Mutational analysis of an antibody Fv against acyl-CoA-binding domain-containing protein 5-like

The target was a eumetazoan acyl-CoA-binding domain-containing protein 5-like, or possibly one domain of it. The site comprised a loop rich in aromatic and basic side chains and the neighbouring helical surface.

Target sequence: MPNLLSHPGSFQPTNEMMLKFYGFYKQATEGPCKLSRPGFWDPIGRYKWDAWSSLGDMTKEEAMIAYVEEIKKFIYLVDLVYL

Starting Fv: VH: EVKLEESGGGLVQPGGSMKLSCAASGFTSALPYVDWVRQSPEKGLEWVAEIYQTPFGSAIHYAESVKGRFTVSRDDSKSSVYLQMNSLRAEDTGIYYCSGMDFLYWGQGTLVTVSA VL: QVVLTQSPGIMSASPGEKVTITCSASSSLDYIYWFQQKPGTSPKLWIYSTSKLASGVPARFRGSGSGTSYSLTISRMEAEDAATYYCQQFESYPFTFGGGTKLEIK

Folding the sequences together gives this model.
């Protein structure tokens, strides 16, 4: 996948979009989450865990498709801003 | 004031059904995590189920002893979480608590008695 | 599943005595919770993240441990500390509690 953050200008994915990219990428490459759940005192770790763990038994292939589709949504938004 | 309150407990025969409610008040938004925990003299504290829903993910999980018989659901418009219990057994007897925010908040509990 | 074994099951302590309650895990954990419960009430979160005291918990309480071995210590027993204490893990499903330690005042 091309690196969308290398586009000229200042448009960036939201934190929600970045966590979706992270979750789908981890599921696609490693399968279901096996990490220990971080506690509330580590909120960033918990958000990442939630994004990955909530995908459940989604297959690696399904996760790769979802990753690509989510990237396409971001590319569409970037096109709208620069038009 | 933040508060959780369970209701719906009572006496039920084996094989019967019962629905528990957990009402949350004093929170500015729906609780992202709610767990059901039960307590009996024989088994002590026993985790039953968790439902979570955040912008970053959602899931429902059950203890093996209740899987297929219990169903958790939520209604954010009523700030409530529910535990539907079917095919009840004597070993399901106990005080049922709802707990929120990684077990930080607990309700007062509601007694469920499964007896012939 | 991770089994938590607490020791002792029941103990007594005089005012001013040091109290230590242990929680042994069947596999390595990153953190645990401790709860205090008095008769007729719900459990209260007492210690979180292994060693951090919940709001309102007296400074005489201390949590420690790592891996498979954890403890709750009271430096000087007070009458109000008489309760049942439970350890808990919730880092992997199914979440589990220890069997509890009933602490009585002599």
């Amino acid at each position: 996948m091309p690196n969308l953050l290398s586009h000229p200008g200042s448009f960036q994915p939201t934190n929600e979009m970045m966590l979706k990219f992270y979750g789908f990428y981890k599921q696609a490459t490693e399968g279901p989450c096996k990490l220990s759940r971080p506690g509330f005192w580590d909120p960033i770790g918990r958000y990442k865990w939630d994004a990955w763990s909530s995908l459940g038994d989604m297959t690696k292939e399904e996760a790769m498709i979802a990753y690509v589709e989510e990237i396409k949504k971001f590319i569409y938004l970037v096109d709208l801003v620069y038009l | 004031e933040v508060k959780l309150e369970e209701s719906g407990g009572g006496l039920v025969q084996p094989g019967g059904s019962m629905k528990l409610s957990c009402a949350a008040s004093g929170f500015t938004s729906a609780l992202p995590y709610v767990d059901w925990v039960r307590q009996s003299p024989e088994k002590g504290l026993e985790w039953v189920a968790e439902i979570y829903q955040t912008p970053f993910g959602s899931a429902i999980h059950y203890a093996e002893s209740v899987k297929g018989r219990f169903t958790v659901s939520r209604d954010d418009s009523k700030s409530s979480v529910y535990l539907q219990m079917n095919s009840l057994r004597a070993e399901d007897t106990g005080i049922y608590y709802c707990s929120g925010m990684d077990f930080l908040y607990w309700g007062q509990g509601t007694l469920v008695t499964v007896s012939a | 599943q991770v089994v938590l074994t607490q020791s002792p099951g029941i103990m007594s302590a005089s005012p001013g005595e040091k109290v230590t309650i242990t929680c042994s895990a069947s596999s390595s954990l990153d953190y645990i919770y401790w709860f205090q419960q008095k008769p007729g009430t719900s459990p209260k979160l007492w210690i979180y993240s292994t060693s951090k005291l919940a709001s309102g918990v007296p400074a005489r309480f201390r949590g420690s441990g790592s891996g498979t071995s954890y403890s709750l210590t009271i430096s000087r027993m007070e009458a109000e500390d008489a309760a049942t204490y439970y350890c808990q893990q919730f880092e992997s499903y199914p979440f589990t509690f220890g069997g509890g330690t009933k602490l009585e005042i002599k």

All structures and binding effects described here were computed, and none was measured. Numbering is sequential along each chain; binder residues carry the prefix VH or VL, and unprefixed residues belong to the target.

In the starting model, VL aromatics surrounded target F40 and W41, VH E50 and VH D102 formed salt bridges with target arginines, and VH F56 lay against the helices. Each mutant was made from, and compared with, the best design so far, termed the incumbent.

VH Y33A + VH G57K + VL F95Y was predicted to impair binding severely. VH Y33 had hydrogen-bonded to R46 and D50, VH G57 had grazed D50 and S54, and VL F95 had rested on R37. The mutant could not be placed reliably. Losing the tyrosine's hydrogen bonds was a plausible cause, although the three mutations were not separated.

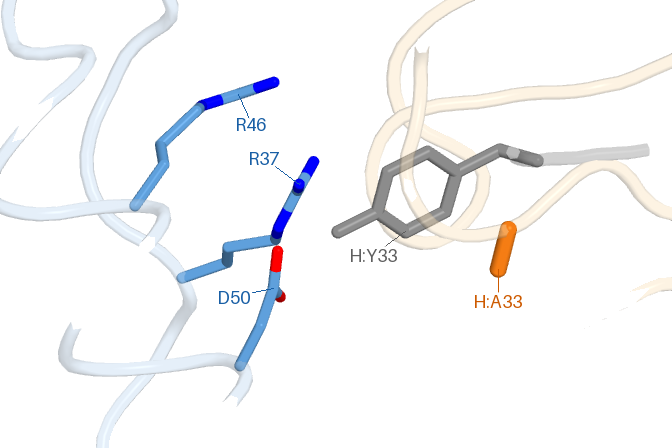
VH Y33A is shown with target R37, R46 and D50, with the old side chain in gray, the new one in orange and target residues in blue. Each close-up shows one of several predicted models, with close polar atoms joined by dashes; the description keeps to bonds found in a majority of the models.

With VH Q53R, predicted affinity increased greatly, and the mutant became the incumbent. Neither side chain made steady contact with the target, but the rest of CDR-H2 engaged differently. VH T54 now met S54, VH P55 met L19 and K20, and VH F56 left E16 and L19, lying instead against K20, F24, A51 and L55. VH D102 lost its salt bridge to R37. The benefit was probably indirect, through the seating of the loop.

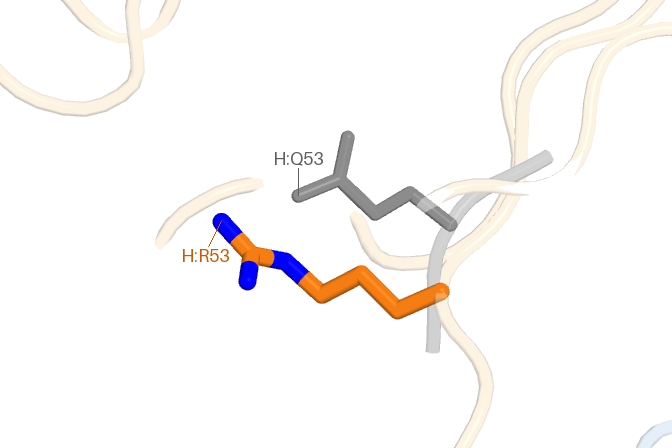
VH Q53R is shown, with no target residue near enough to draw.

Computed binding went down with VH L31M + VH V34I + VH T54S. The two CDR-H1 positions had no steady target contact before or after. Serine at VH 54 kept D50 but lost S54, and VH P55 parted from L19 and K20, while VH Y52 gained a hydrogen bond to D50. The threonine methyl may have helped position the loop, but indirect effects from CDR-H1 could not be excluded.

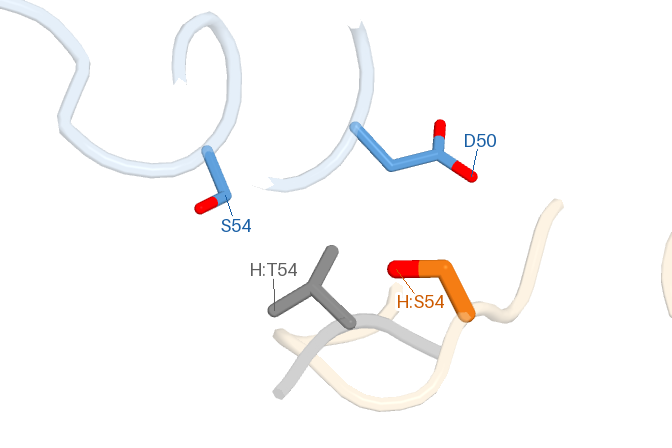
VH T54S is shown with target D50 and S54.

VL S49E was computed to be strongly unfavorable. This CDR-L2 serine had hydrogen-bonded to W41, whereas glutamate only lay against it. VL Y31 also lost R37, and VL Y48 lost F40. A carboxylate, costly to strip of water, probably suited this aromatic cluster poorly.

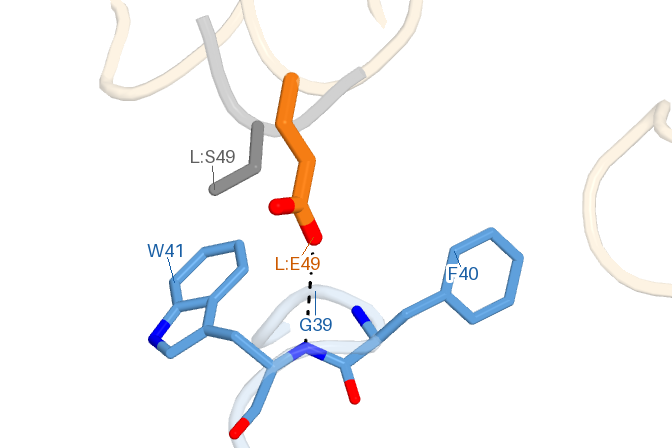
VL S49E is shown with target G39, F40 and W41.

For VH Y52W + VH P55D + VL Y31I, predicted affinity decreased sharply. VH Y52 had contacted D50, VH P55 had lain on L19, K20 and A51, and VL Y31 had touched W41 and hydrogen-bonded to the R37 backbone. Both ends of the interface were altered, and no dependable model emerged to show which change mattered.

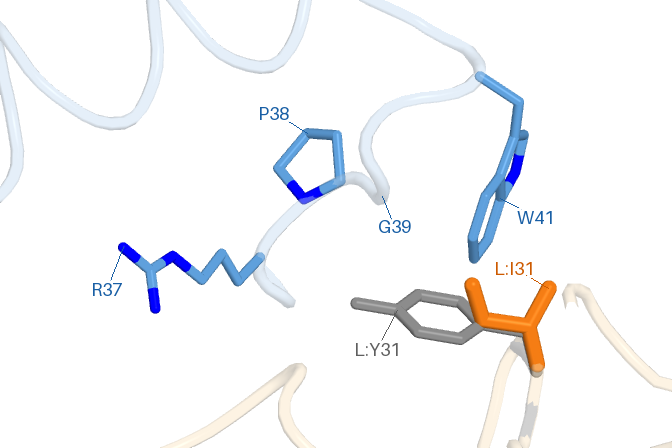
VL Y31I is overlaid on the incumbent's pose with target R37, P38, G39 and W41.

VH P55V + VH F56M + VL F95I left computed binding essentially unchanged and was not retained. Valine and methionine kept their predecessors' helical contacts and added E16 and G23, respectively, while the CDR-L3 isoleucine only brushed R37. The helical patch appeared to accept other nonpolar side chains of similar size.

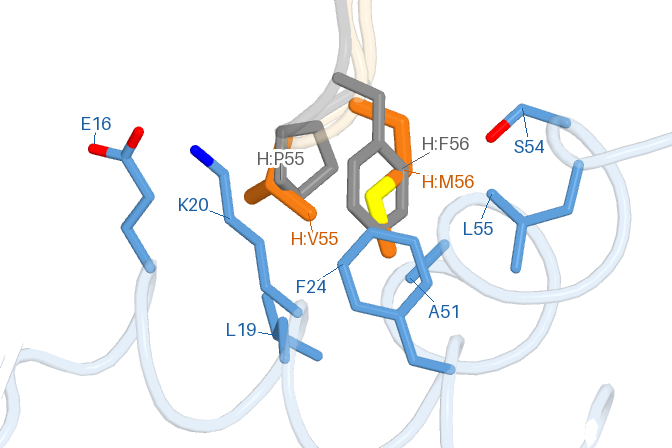
VH F56M and VH P55V are shown with target E16, L19, K20, F24, A51, S54 and L55.

VH R53E was computed to be neutral, so the incumbent stood. Neither residue contacted the target steadily, although R37 regained bonds to VH D102 and VL Y93. Tolerance of a charge reversal suggested that the earlier gain at this position had not required a positive charge.

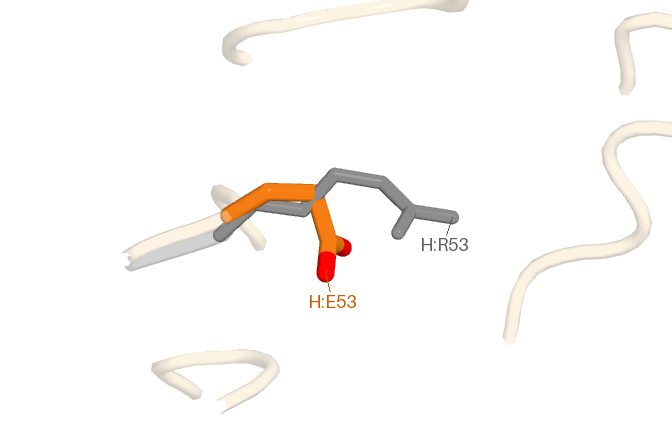
VH R53E is shown, with no target residue within drawing range.

VH P55W sent computed binding down steeply. Proline had contacted L19, K20 and A51; tryptophan kept L19 and reached E16 but gave up the other two. Since valine had been tolerated in combination, the indole was probably too bulky for this spot between helices.

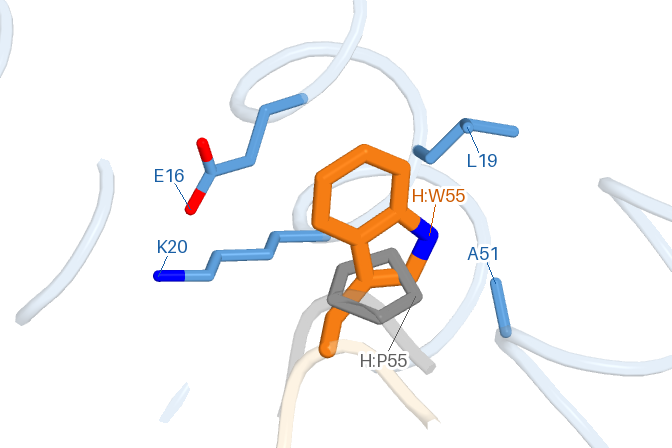
VH P55W is shown with target E16, L19, K20 and A51.

VL Y31S + VL F90Y + VL E91S was predicted to impair binding. Serine at VL 31, in CDR-L1, lost R37 and scarcely reached W41. In CDR-L3, serine at VL 91 kept a backbone hydrogen bond with R37 but lost S36. New packing of VL Y90 against W41 apparently did not make up for the two shortened side chains.

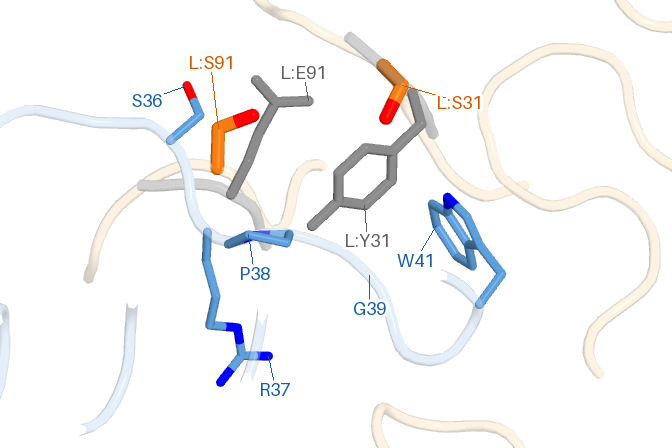
VL E91S and VL Y31S are shown with target S36, R37, P38, G39 and W41.

A large decrease in predicted affinity followed VH T54S + VL Y31D + VL E91S. The original residues had contacted D50 and S54 on the helix and S36, R37 and W41 in the loop, and the mutant had no trustworthy placement. Aspartate near W41 may have been costly, although both serine mutations had also appeared in unfavorable mutants.

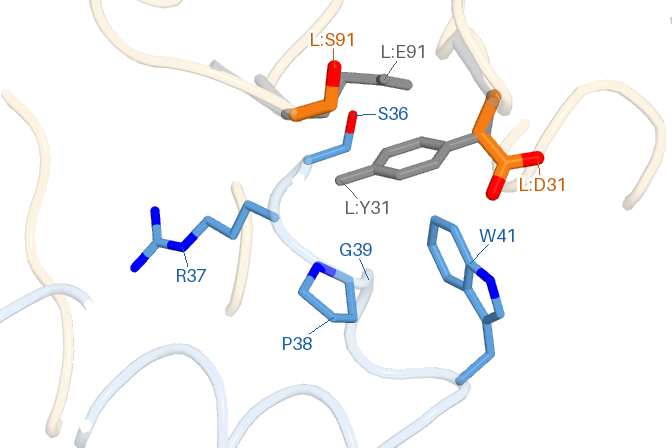
VL E91S and VL Y31D are overlaid on the incumbent's pose with target S36, R37, P38, G39 and W41.

VH F56D + VL Y48L + VL Y93E was computed to be highly unfavorable, and its binding mode was uncertain. VH F56 had covered the largely nonpolar patch around F24 and L55, framework residue VL Y48 had contacted F40 and W41, and VL Y93 had been peripheral. Putting a charge on that patch and removing an aromatic partner of the loop were both likely penalties.

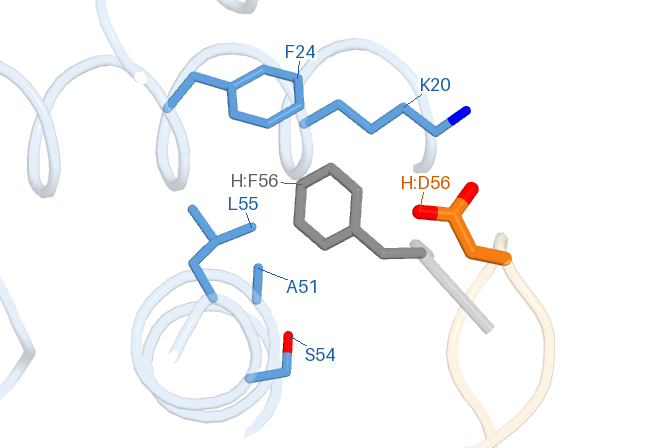
VH F56D is overlaid on the incumbent's pose with target K20, F24, A51, S54 and L55.

Computed binding went down markedly for VH Y33N + VL Y48M + VL Y93V, which yielded no reliable complex. In CDR-H1, VH Y33 had lain against R46 and hydrogen-bonded to D50, and asparagine was probably too short to do both. Loss of the VL Y48 ring beside F40 and W41 could equally have contributed.

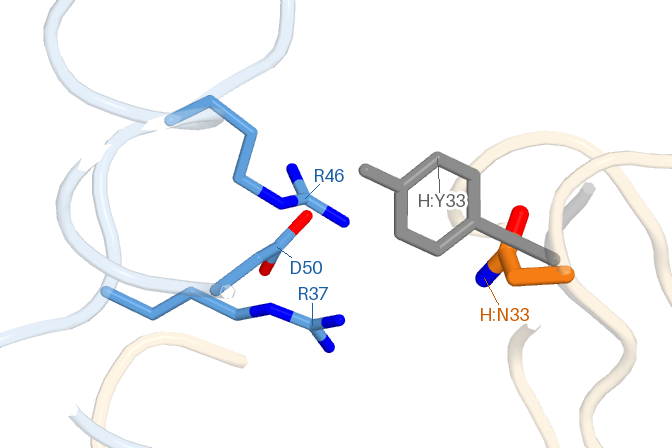
VH Y33N is overlaid on the incumbent's pose with target R37, R46 and D50.

VL Y31H was predicted to impair binding greatly. Histidine still touched W41 but lost both the packing against R37 and the hydrogen bond to its backbone. This single mutation suggested that the reach and hydroxyl of tyrosine mattered in this incumbent, and that a smaller, more polar ring was insufficient.

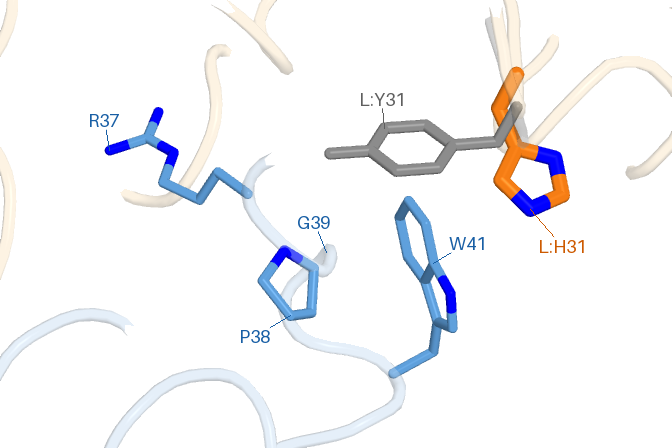
VL Y31H is shown with target R37, P38, G39 and W41.

With VH P55V + VH D102N + VL Y31E, predicted affinity decreased steeply, and the new contacts could not be established. Asparagine removed the CDR-H3 charge that had paired with R46, and glutamate replaced the tyrosine spanning R37 and W41. These were likelier causes than the previously tolerated valine.

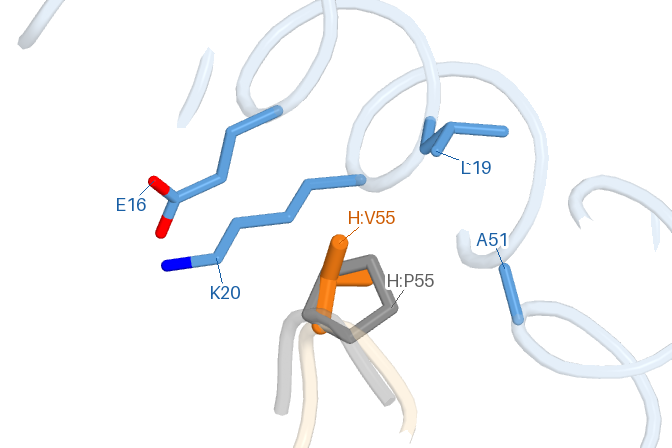
VH P55V is shown with target E16, L19, K20 and A51.

VH T54R + VH P55E + VL S49V was computed to be very unfavorable and gave no credible pose. Long, charged side chains replaced two compact residues that had fitted against the helices, and the serine hydroxyl that had bonded to W41 was removed. Poor fit in CDR-H2 was plausible, but no mutation was isolated.

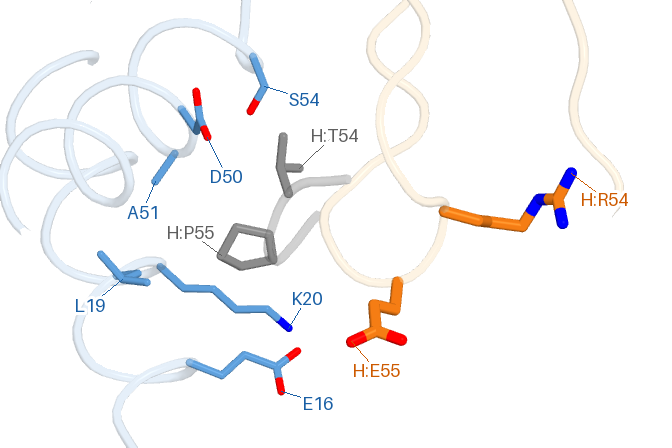
VH P55E and VH T54R are overlaid on the incumbent's pose with target E16, L19, K20, D50, A51 and S54.

Predicted affinity held about steady with VL F95G, which was not carried forward. The ring's contact with R37 disappeared, while R37 gained a salt bridge to VH D102 and a hydrogen bond to the VL F90 backbone. The phenylalanine seemed dispensable, perhaps because these bonds compensated.

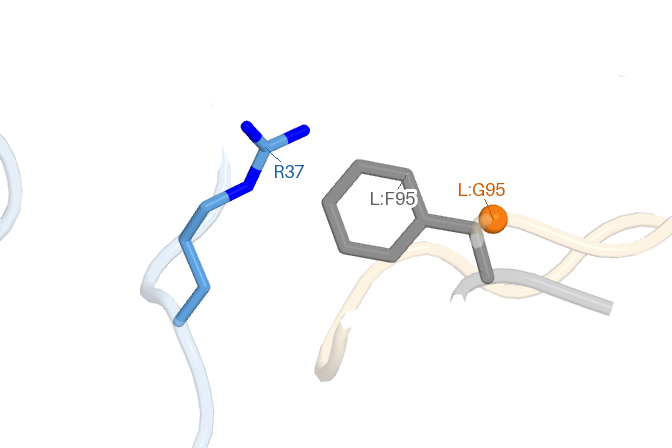
VL F95G is shown with target R37.

VH R53E + VL S49I + VL E91D was predicted to improve binding and became the incumbent. Isoleucine lay against W41 without serine's hydrogen bond, aspartate gave up the contacts of VL E91 with S36 and R37, and VH E53 only grazed D50. VH D102 regained R37 and met G39, and VH L104 reached F40, while VL Y31 no longer leaned on R37. VH R53E alone had been neutral, pointing to the VL mutations or to the combination. Nonpolar packing against W41 may have helped, which would imply that the trouble with VL S49E lay more in its charge than in the lost hydrogen bond.

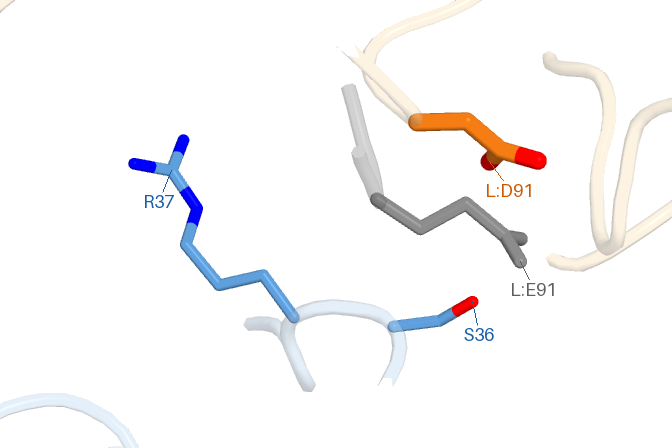
VL E91D is shown with target S36 and R37.

VL Y33R drove computed binding sharply down. This CDR-L1 tyrosine had rested against W41, and the mutant could not be positioned with confidence. A flexible, charged side chain probably disrupted the aromatic enclosure of the tryptophan.

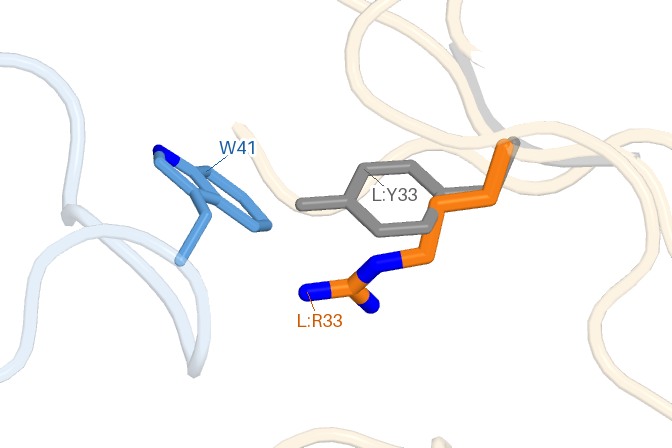
VL Y33R is overlaid on the incumbent's pose with target W41.

The best design overall differed from the start by VH Q53E + VL S49I + VL E91D. Its interface was modelled with confidence, and its predicted binding was far better than that of the starting Fv.

Final Fv: VH: EVKLEESGGGLVQPGGSMKLSCAASGFTSALPYVDWVRQSPEKGLEWVAEIYETPFGSAIHYAESVKGRFTVSRDDSKSSVYLQMNSLRAEDTGIYYCSGMDFLYWGQGTLVTVSA VL: QVVLTQSPGIMSASPGEKVTITCSASSSLDYIYWFQQKPGTSPKLWIYITSKLASGVPARFRGSGSGTSYSLTISRMEAEDAATYYCQQFDSYPFTFGGGTKLEIK

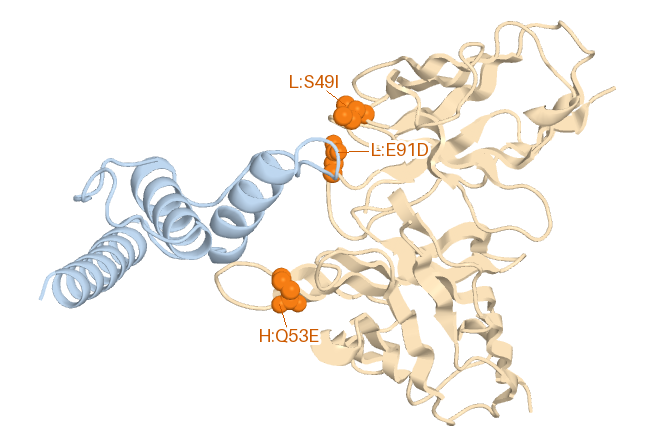
The final complex is shown with the target in pale blue, the binder in pale orange and side chains that differ from the start as orange spheres.

Taken together, the predictions favored an uncharged, largely aromatic pocket for target F40 and W41, built from VL Y31, VL Y33, VL Y48 and VL I49, with VL L45 and VH L104 beside F40. Single mutations supported the two CDR-L1 tyrosines most directly. The favored models also paired VH E50 with R37, VH D102 with R37 and R46, and the VH Y33 hydroxyl with D50, although none of these was tested alone. On the helices, they favored threonine at VH 54, a compact nonpolar residue at VH 55 and a larger hydrophobe such as phenylalanine or methionine at VH 56. Arginine or glutamate was preferred to glutamine at VH 53, apparently indirectly, and VL 95 tolerated smaller residues. The predictions argued against charge beside W41, replacement of either CDR-L1 tyrosine and bulk at VH 55, and, from combined mutations only, against charged residues at VH 54 to 56.